# Redesigning an antibody against a Panacea domain protein

The starting design is an antibody Fv modelled against the antitoxin SocA-like Panacea domain-containing protein from a Thermoprotei archaeon, possibly just one domain of it.

Target: MSSKEIVAYVMWKLGCTHPFRISRLLLLAEYSYRETYGKALAEDLTYRGAEFGFYIEELPRIIEKYEKSGCIERDEQRKCLKFTCNPPSLSGAEKKLLDKIIDETRKLEDKQLNKLVLHHPLYSEIVKEMR

Starting design: VH: EVQLVQSGAEVKKPGESLNISCKASGYTFTDYLIAWVRQLPGKGLEWMGIIDPDIDQIRYSPSFQGQVTISADKSISTAYLQWRSLKASDSAVYYCARSPDEDDPDGLWGRGTLVTVSS VL: QSVLTQPPSVSGAPGQRVTISCAGSSSNIGAYNYVYWYQQLPGTAPKLLIYGANKRASGVPDRFSGSKSGTSASLAITGLQAEDEADYYCQSLDNSIKGTNVFGTGTKVTVL

Structure prediction before any mutation:
């Protein structure tokens, strides 16, 4: 699955959202996919450790690309991003996995979500050391 | 090598159709946006439109909406600019350019395609 | 039909500093950091100098610098050299029609 498609789908599903939350949902999806299928969900993403968690190296470029193509709007008051183009068509398995993760985490605050993601057993295997 | 190779110069008559091409090599075509830029003789740069080849998303400047068609063929890493019916006022140099981003500080432009439309 | 306004020309002696302004609006330079500067030598394709409002492209000398404030952007050339004589254009993403861009009117730099 293309990381660009996953990002677009997550943003479309959440409405106006922040990159912090996008990155946490992406890593949860990676955990779930690896536990189920034994292989990476998106091989084009680099998860890198940071002082207060992690970041995805490619995420700013994906957002920039969609913004430049007219598919992302910024909400300056809420400090969030909204995907405004047609959502990508995902496979049944991919869509089901993402929908489940979004539904299960929807009511978690960012702090709670971050804690859930950072304490997962696969974290150290997937997230590379800080630069 | 990373490059955009544009099709050769064209000499056309008013009312004729035209399709000019921009072939990318040396990088993943679908990772970047391609813009088309017009430069009339002795004038400045005019942004015509842009395509995201990954999702086939196209946006046009209002001045060019309905005047040209932008498209891409992912299988051959090529973007296109097409006219259904040329006008003498379409005589210009047309550039394709890869949109730069935060992770790729190199600007990438084709050499331009000279289009001359005369009766 | 947005346009970014630049002075038609600026000039300076070798070694001097020149500044090229780029006046935009809240829908373009005021909204985004997707601001670019290009140099165009006679008979050639444009060359990227600045992207992201203030970041130099690969191989561009330190004497070129970009900035923005409010709805305007600026390109500064310090230590002006003869080879800097060219046309310069700014460009910005413009959200008045999503996903579109606008170029500046262009500035001819003359080295005295």
């Amino acid at each position: 699955m293309s990381s660009k498609e996953i990002v677009a789908y997550v943003m479309w599903k959440l409405g106006c959202t922040h990159p912090f939350r996008i990155s946490r949902l992406l890593l949860l999806a990676e955990y779930s996919y690896r536990e189920t299928y034994g292989k990476a969900l998106a091989e084009d993403l680099t998860y890198r450790g940071a002082e207060f968690g992690f970041y995805i190296e490619e995420l700013p470029r994906i957002i920039e690309k969609y913004e430049k193509s007219g598919c992302i709007e910024r909400d300056e008051q809420r400090k969030c991003l909204k995907f405004t183009c047609n959502p990508p068509s995902l496979s049944g398995a991919e869509k089901k996995l993402l929908d489940k993760i979004i539904d299960e985490t929807r009511k978690l605050e960012d702090k709670q979500l971050n804690k859930l993601v950072l304490h997962h057993p696969l974290y150290s295997e997937i997230v590379k050391e800080m630069r | 090598e990373v490059q955009l190779v544009q099709s050769g110069a064209e000499v056309k008559k008013p009312g004729e159709s035209l399709n000019i091409s921009c072939k990318a090599s040396g990088y993943t075509f679908t990772d970047y946006l391609i813009a088309w830029v017009r430069q009339l003789p002795g004038k400045g740069l005019e942004w015509m439109g842009i395509i995201d080849p990954d999702i086939d998303q196209i946006r046009y400047s209002p001045s060019f909406q309905g005047q040209v068609t932008i498209s891409a063929d992912k299988s051959i890493s090529t973007a296109y600019l097409q006219w259904r019916s040329l006008k003498a006022s379409d005589s210009a140099v047309y550039y394709c350019a890869r949109s730069p981003d935060e992770d790729d500080p190199d600007g990438l432009w084709g050499r331009g395609t000279l289009v001359t439309v005369s009766s | 039909q947005s346009v970014l306004t630049q002075p038609p020309s600026v000039s300076g002696a070798p070694g001097q500093r020149v500044t090229i302004s780029c006046a935009g609006s809240s829908s373009n330079i005021g909204a985004y950091n997707y601001v670019y500067w290009y140099q165009q030598l006679p008979g050639t394709a444009p060359k990227l100098l600045i992207y992201g409002a203030n970041k130099r492209a690969s191989g561009v000398p330190d004497r070129f610098s970009g900035s923005k404030s409010g709805t305007s952007a600026s390109l500064a050339i310090t230590g002006l050299q003869a080879e800097d004589e060219a046309d310069y254009y700014c460009q910005s993403l413009d959200n008045s029609i999503k996903g579109t861009n606008v170029f500046g009117t262009g500035t001819k730099v003359t080295v005295l």

The Fv sits over the target helix carrying R61, E64, K65, E67 and K68, and also reaches K4 and E73. H: and L: mark the antibody's heavy and light chains, each numbered sequentially, while unprefixed residues are the target's. Every structure here, and every gain, loss or tie, is calculated rather than measured. Each round builds on, and is compared with, the best design so far.

## Round 1: L:K98H and L:G99T

Q: What do L:K98H and L:G99T do in CDR-L3?

A: Predicted affinity is lower, so both are dropped. L:K98 forms a salt bridge with E73, and L:G99 grazes K68, S69 and G70. The variant cannot be placed reliably. Lost charge or crowding could be responsible.

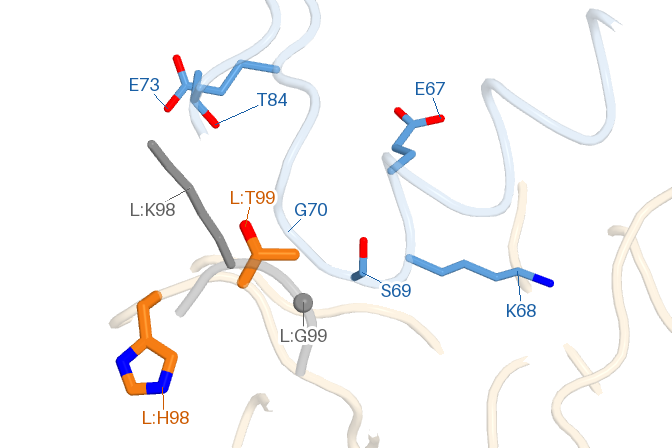
L:K98H and L:G99T, overlaid on the earlier pose near K68, G70 and E73, with old side chains gray, new ones orange and target residues blue. Throughout, dashed lines are the polar contacts of just the one model drawn; some don't hold up in repeat predictions, and the text doesn't count them.

## Round 2: L:L93S

Q: How does L:L93S fare in CDR-L3?

A: It is expected to hurt badly and is discarded. The leucine only brushes E67 and K68, yet serine leaves the pose uncertain. A hydrophobic side chain may support the loop here.

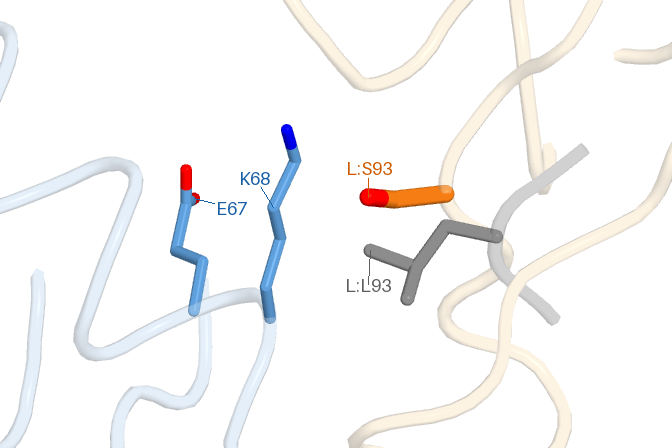
L:L93S beside E67 and K68.

## Round 3: H:D101G

Q: What follows from H:D101G in CDR-H3?

A: Predicted affinity is higher, and the mutation is kept. The aspartate's salt bridge with R61 goes, and glycine merely skims E64 and K68. H:E102 now rests against E64, although H:D103 also nears that like charge. Glycine's flexibility may let the loop settle better.

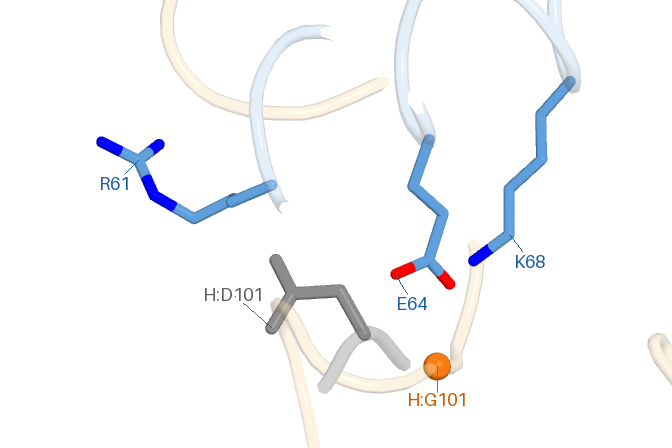
H:D101G with R61, E64 and K68.

## Round 4: H:R59Y

Q: What about H:R59Y in CDR-H2?

A: Predicted affinity is much lower, so arginine stays. It hydrogen-bonds to the backbone of S69 and G70, where the helix ends. Tyrosine gives no dependable pose, perhaps because a rigid ring cannot mimic that flexible, positive donor.

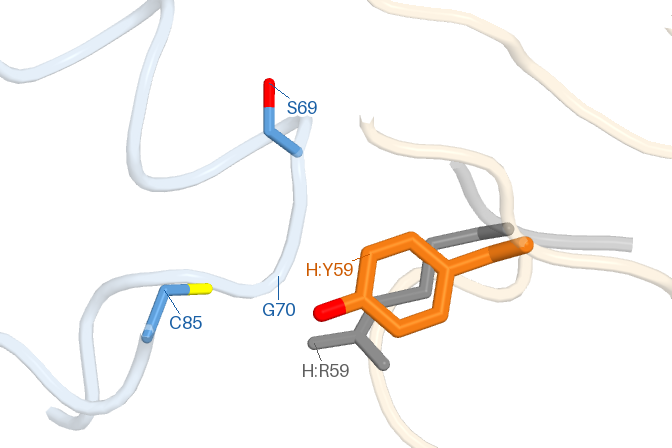
H:R59Y near S69, G70 and C85.

## Round 5: L:Y32L

Q: How does L:Y32L affect CDR-L1?

A: This is expected to hurt greatly and is dropped. The tyrosine lies against E67 and R74, whereas the leucine variant has no trustworthy placement. An aromatic face probably suits arginine's flat, charged tip better.

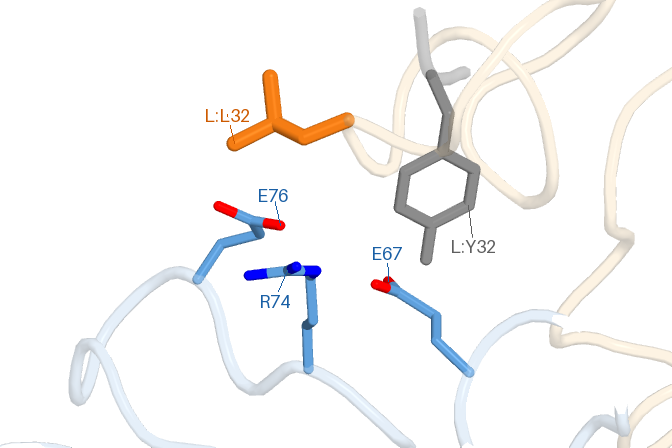
L:Y32L near E67, R74 and E76.

## Round 6: H:D31A

Q: What happens with H:D31A in CDR-H1?

A: Predicted affinity is about the same, and the mutation is not adopted. Salt bridges with K4 and R61 give way to faint contact with K4 and K65, and H:E102 leaves E64. Those bridges seem dispensable, perhaps because water competes for the charges.

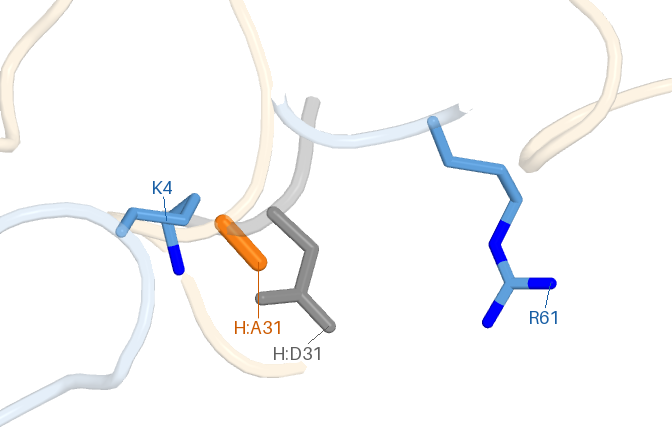
H:D31A with K4 and R61.

## Round 7: L:L93F

Q: What does L:L93F do in CDR-L3?

A: It is expected to hurt, so leucine remains. Phenylalanine presses against E67 and K68, where leucine just grazes K68, but H:E102 no longer rests on E64. The ring may be too bulky or rigid.

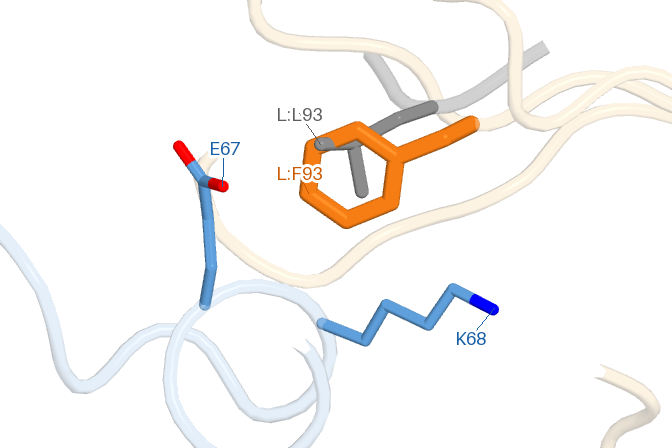
L:L93F beside E67 and K68.

## Round 8: H:D31Y and H:I55E

Q: How do H:D31Y in CDR-H1 and H:I55E in CDR-H2 fare together?

A: Predicted affinity is lower, and neither is kept. Tyrosine gives up the salt bridges with K4 and R61, while glutamate replaces hydrophobic contact with Y66 by a hydrogen bond. H:D54 pairs with K4, but H:E102 loses E64. Either mutation could be responsible.

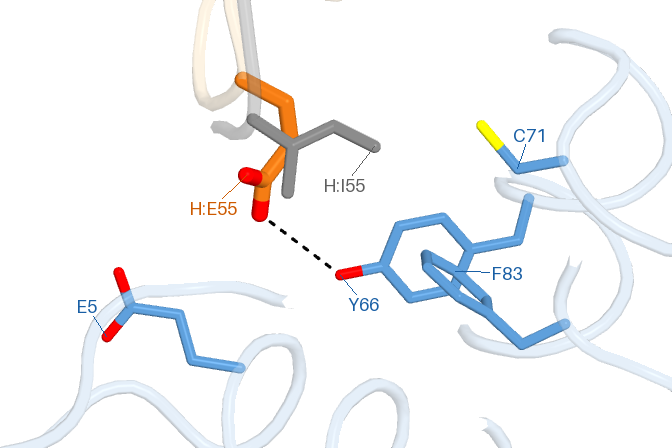
H:I55E near E5, Y66, C71 and F83.

## Round 9: H:D31P

Q: What comes of H:D31P in CDR-H1?

A: The mutation is expected to hurt and is set aside. Proline trades the salt bridges for a backbone hydrogen bond to K65. H:D54 picks up K4, and H:E102 leaves E64. Since alanine is tolerated, backbone restriction is a likelier cause than lost charge.

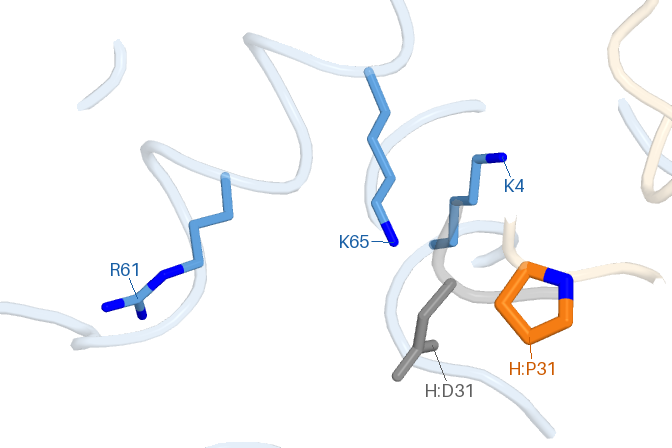
H:D31P with K4, R61 and K65.

## Round 10: H:S99D and H:D103E

Q: What do H:S99D and H:D103E do in CDR-H3?

A: Predicted affinity is higher, and both are carried forward. H:D99 lies against K68 and forms a salt bridge, where serine hardly reaches. Position H:103 gives up its own K68 bridge and its R61 contact, but escapes the like charge of E64. Either change may contribute.

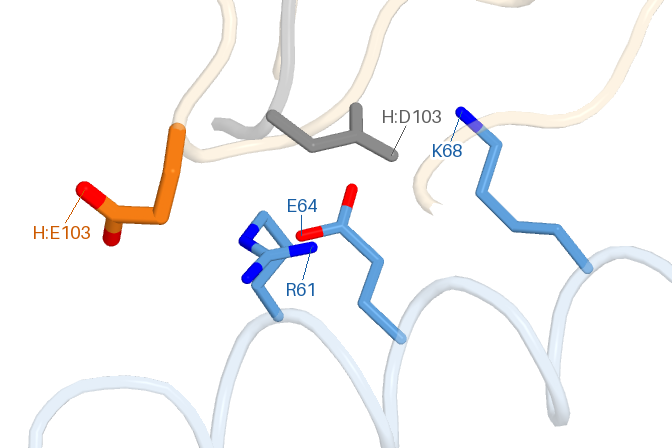
H:D103E with R61, E64 and K68.

## Round 11: H:D54P and H:D99E

Q: What follows from H:D54P in CDR-H2 with H:D99E in CDR-H3?

A: Together they are expected to hurt, and both are dropped. Proline touches E5 but loses hydrogen bonds to S2 and Y66 and a salt bridge with K65. The longer glutamate still meets K68, without the salt bridge. Either loss could matter.

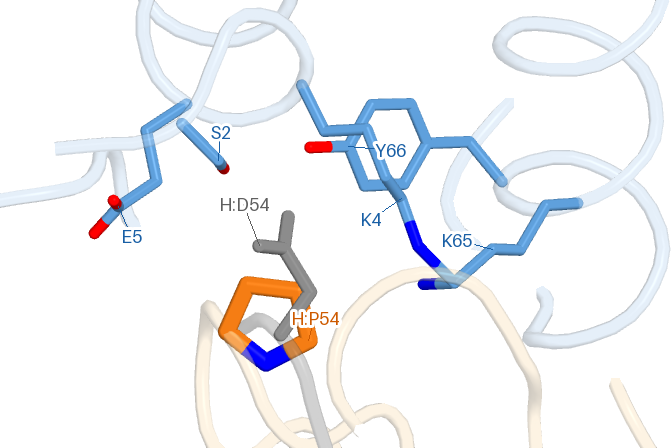
H:D54P near S2, K4, E5, K65 and Y66.

## Round 12: H:D99V

Q: How does H:D99V fare in CDR-H3?

A: Predicted affinity is lower, so aspartate stays. Valine cannot form the salt bridge and scarcely reaches K68, and H:D54 loses its hydrogen bond to Y66. This suggests that the charge pairing at H:99 matters.

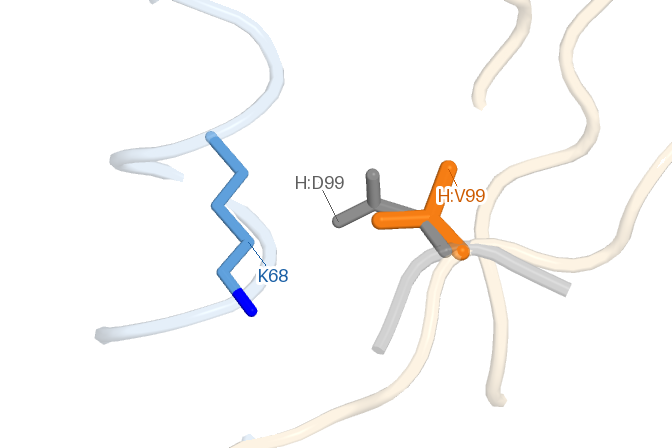
H:D99V beside K68.

## Round 13: H:D52W

Q: What does H:D52W do in CDR-H2?

A: It is expected to help and joins the best design so far. Tryptophan forgoes the K65 salt bridge and nestles against K4, K65 and Y66. H:D31 swaps its salt bridges for a backbone hydrogen bond to K65, while H:D54 pairs with K4. The broad ring probably suits the lysines' hydrocarbon stems and the neighbouring tyrosine.

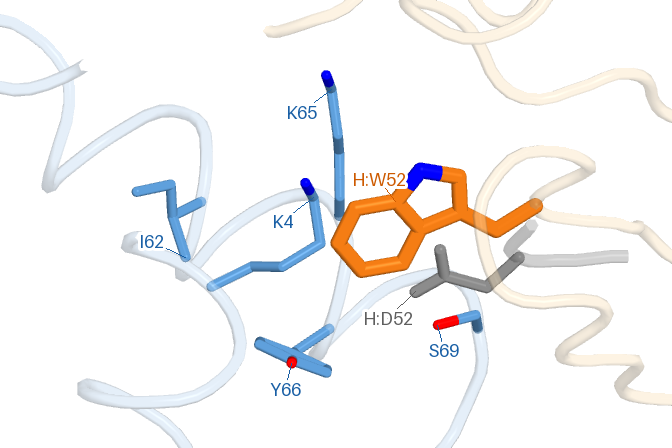
H:D52W among K4, I62, K65, Y66 and S69.

## Round 14: L:L93M

Q: What about L:L93M in CDR-L3?

A: Predicted affinity is essentially unchanged, and leucine is retained. Both side chains lie against E67 and K68. Alongside serine and phenylalanine, this points to a preference for a medium-sized hydrophobic residue.

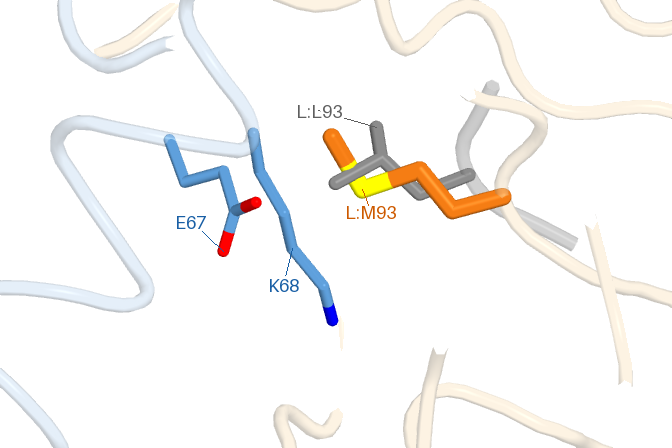
L:L93M beside E67 and K68.

## Round 15: H:R59Q and H:D99Y

Q: How do H:R59Q in CDR-H2 and H:D99Y in CDR-H3 fare?

A: Predicted affinity is far lower, and neither is kept. Contact at H:59 shifts from S69 and G70 to C71 and C85. Tyrosine loses the K68 salt bridge and finds no lasting partner. Both positions are sensitive in earlier rounds, so both may contribute.

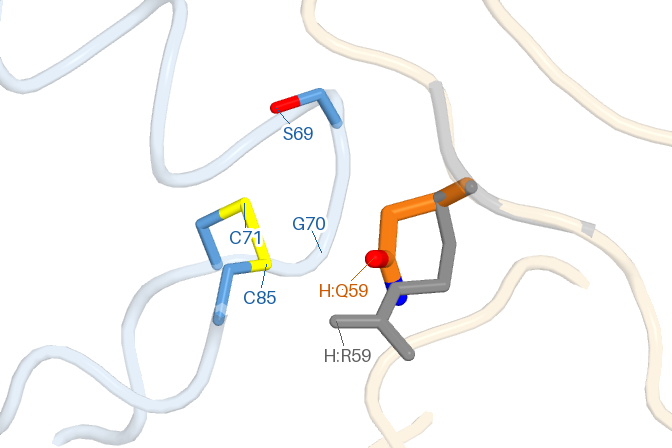
H:R59Q near S69, G70, C71 and C85, with the old binder overlaid on the new pose.

## Round 16: H:I50Y

Q: What happens with H:I50Y in CDR-H2?

A: It is expected to hurt severely and is discarded. Isoleucine only skims K68 and S69, whereas tyrosine presses on S69. H:Q57 loses its hydrogen bond to the S69 backbone and its C71 contact. Although other hydrogen bonds form, the ring may crowd its neighbours.

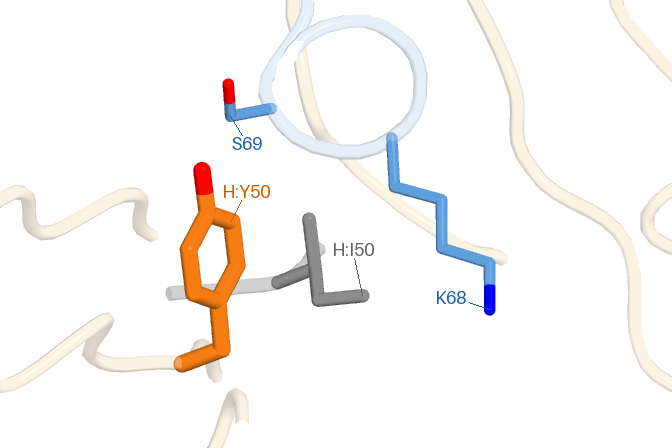
H:I50Y beside K68 and S69.

## Round 17: H:Y32I

Q: What does H:Y32I do in CDR-H1?

A: Predicted affinity holds about level, and the mutation is not adopted. Tyrosine only brushes R61, and isoleucine makes no consistent contact. H:D99 and H:E103 gain salt bridges with R61, apparently to no net benefit.

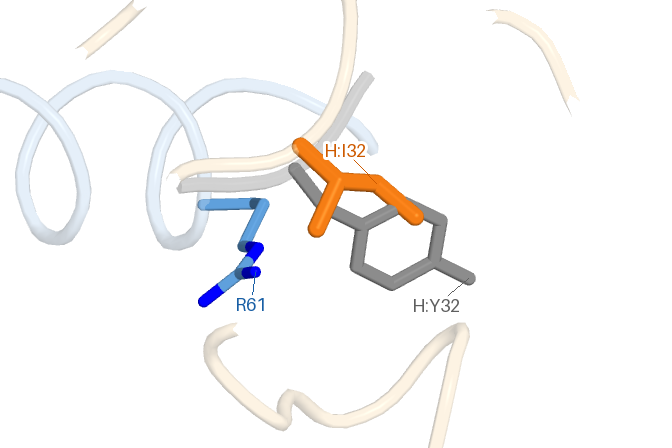
H:Y32I near R61.

## The final design

The best design overall carries H:D52W, H:S99D, H:D101G and H:D103E. Its interface is confidently modelled, and its predicted affinity is much higher than at the start.

Final design: VH: EVQLVQSGAEVKKPGESLNISCKASGYTFTDYLIAWVRQLPGKGLEWMGIIWPDIDQIRYSPSFQGQVTISADKSISTAYLQWRSLKASDSAVYYCARDPGEEDPDGLWGRGTLVTVSS VL: QSVLTQPPSVSGAPGQRVTISCAGSSSNIGAYNYVYWYQQLPGTAPKLLIYGANKRASGVPDRFSGSKSGTSASLAITGLQAEDEADYYCQSLDNSIKGTNVFGTGTKVTVL

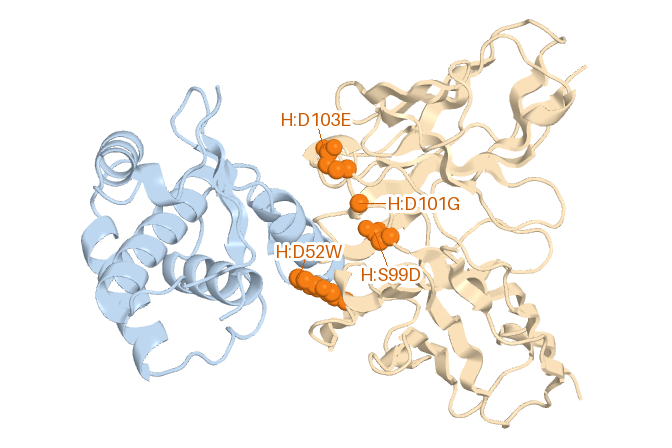
The final complex, with the target pale blue, the binder pale orange and side chains that differ from the start as orange spheres.

## What this target wants

The predictions favor a short acid at H:99 to pair with K68, tryptophan at H:52 against K4, K65 and Y66, and glycine at H:101. They also favor arginine at H:59 beside S69 and G70, tyrosine at L:32 against R74, and leucine or methionine at L:93. L:Y34 and L:Y36 hydrogen-bond to E67 and K68, though neither is varied.

The changes to avoid are rings at H:50, H:59 or L:93, serine at L:93, proline at H:31 and loss of the charge at H:99. Salt bridges are not equally valuable: those to R61 appear expendable, while pairing with K68 is worth preserving.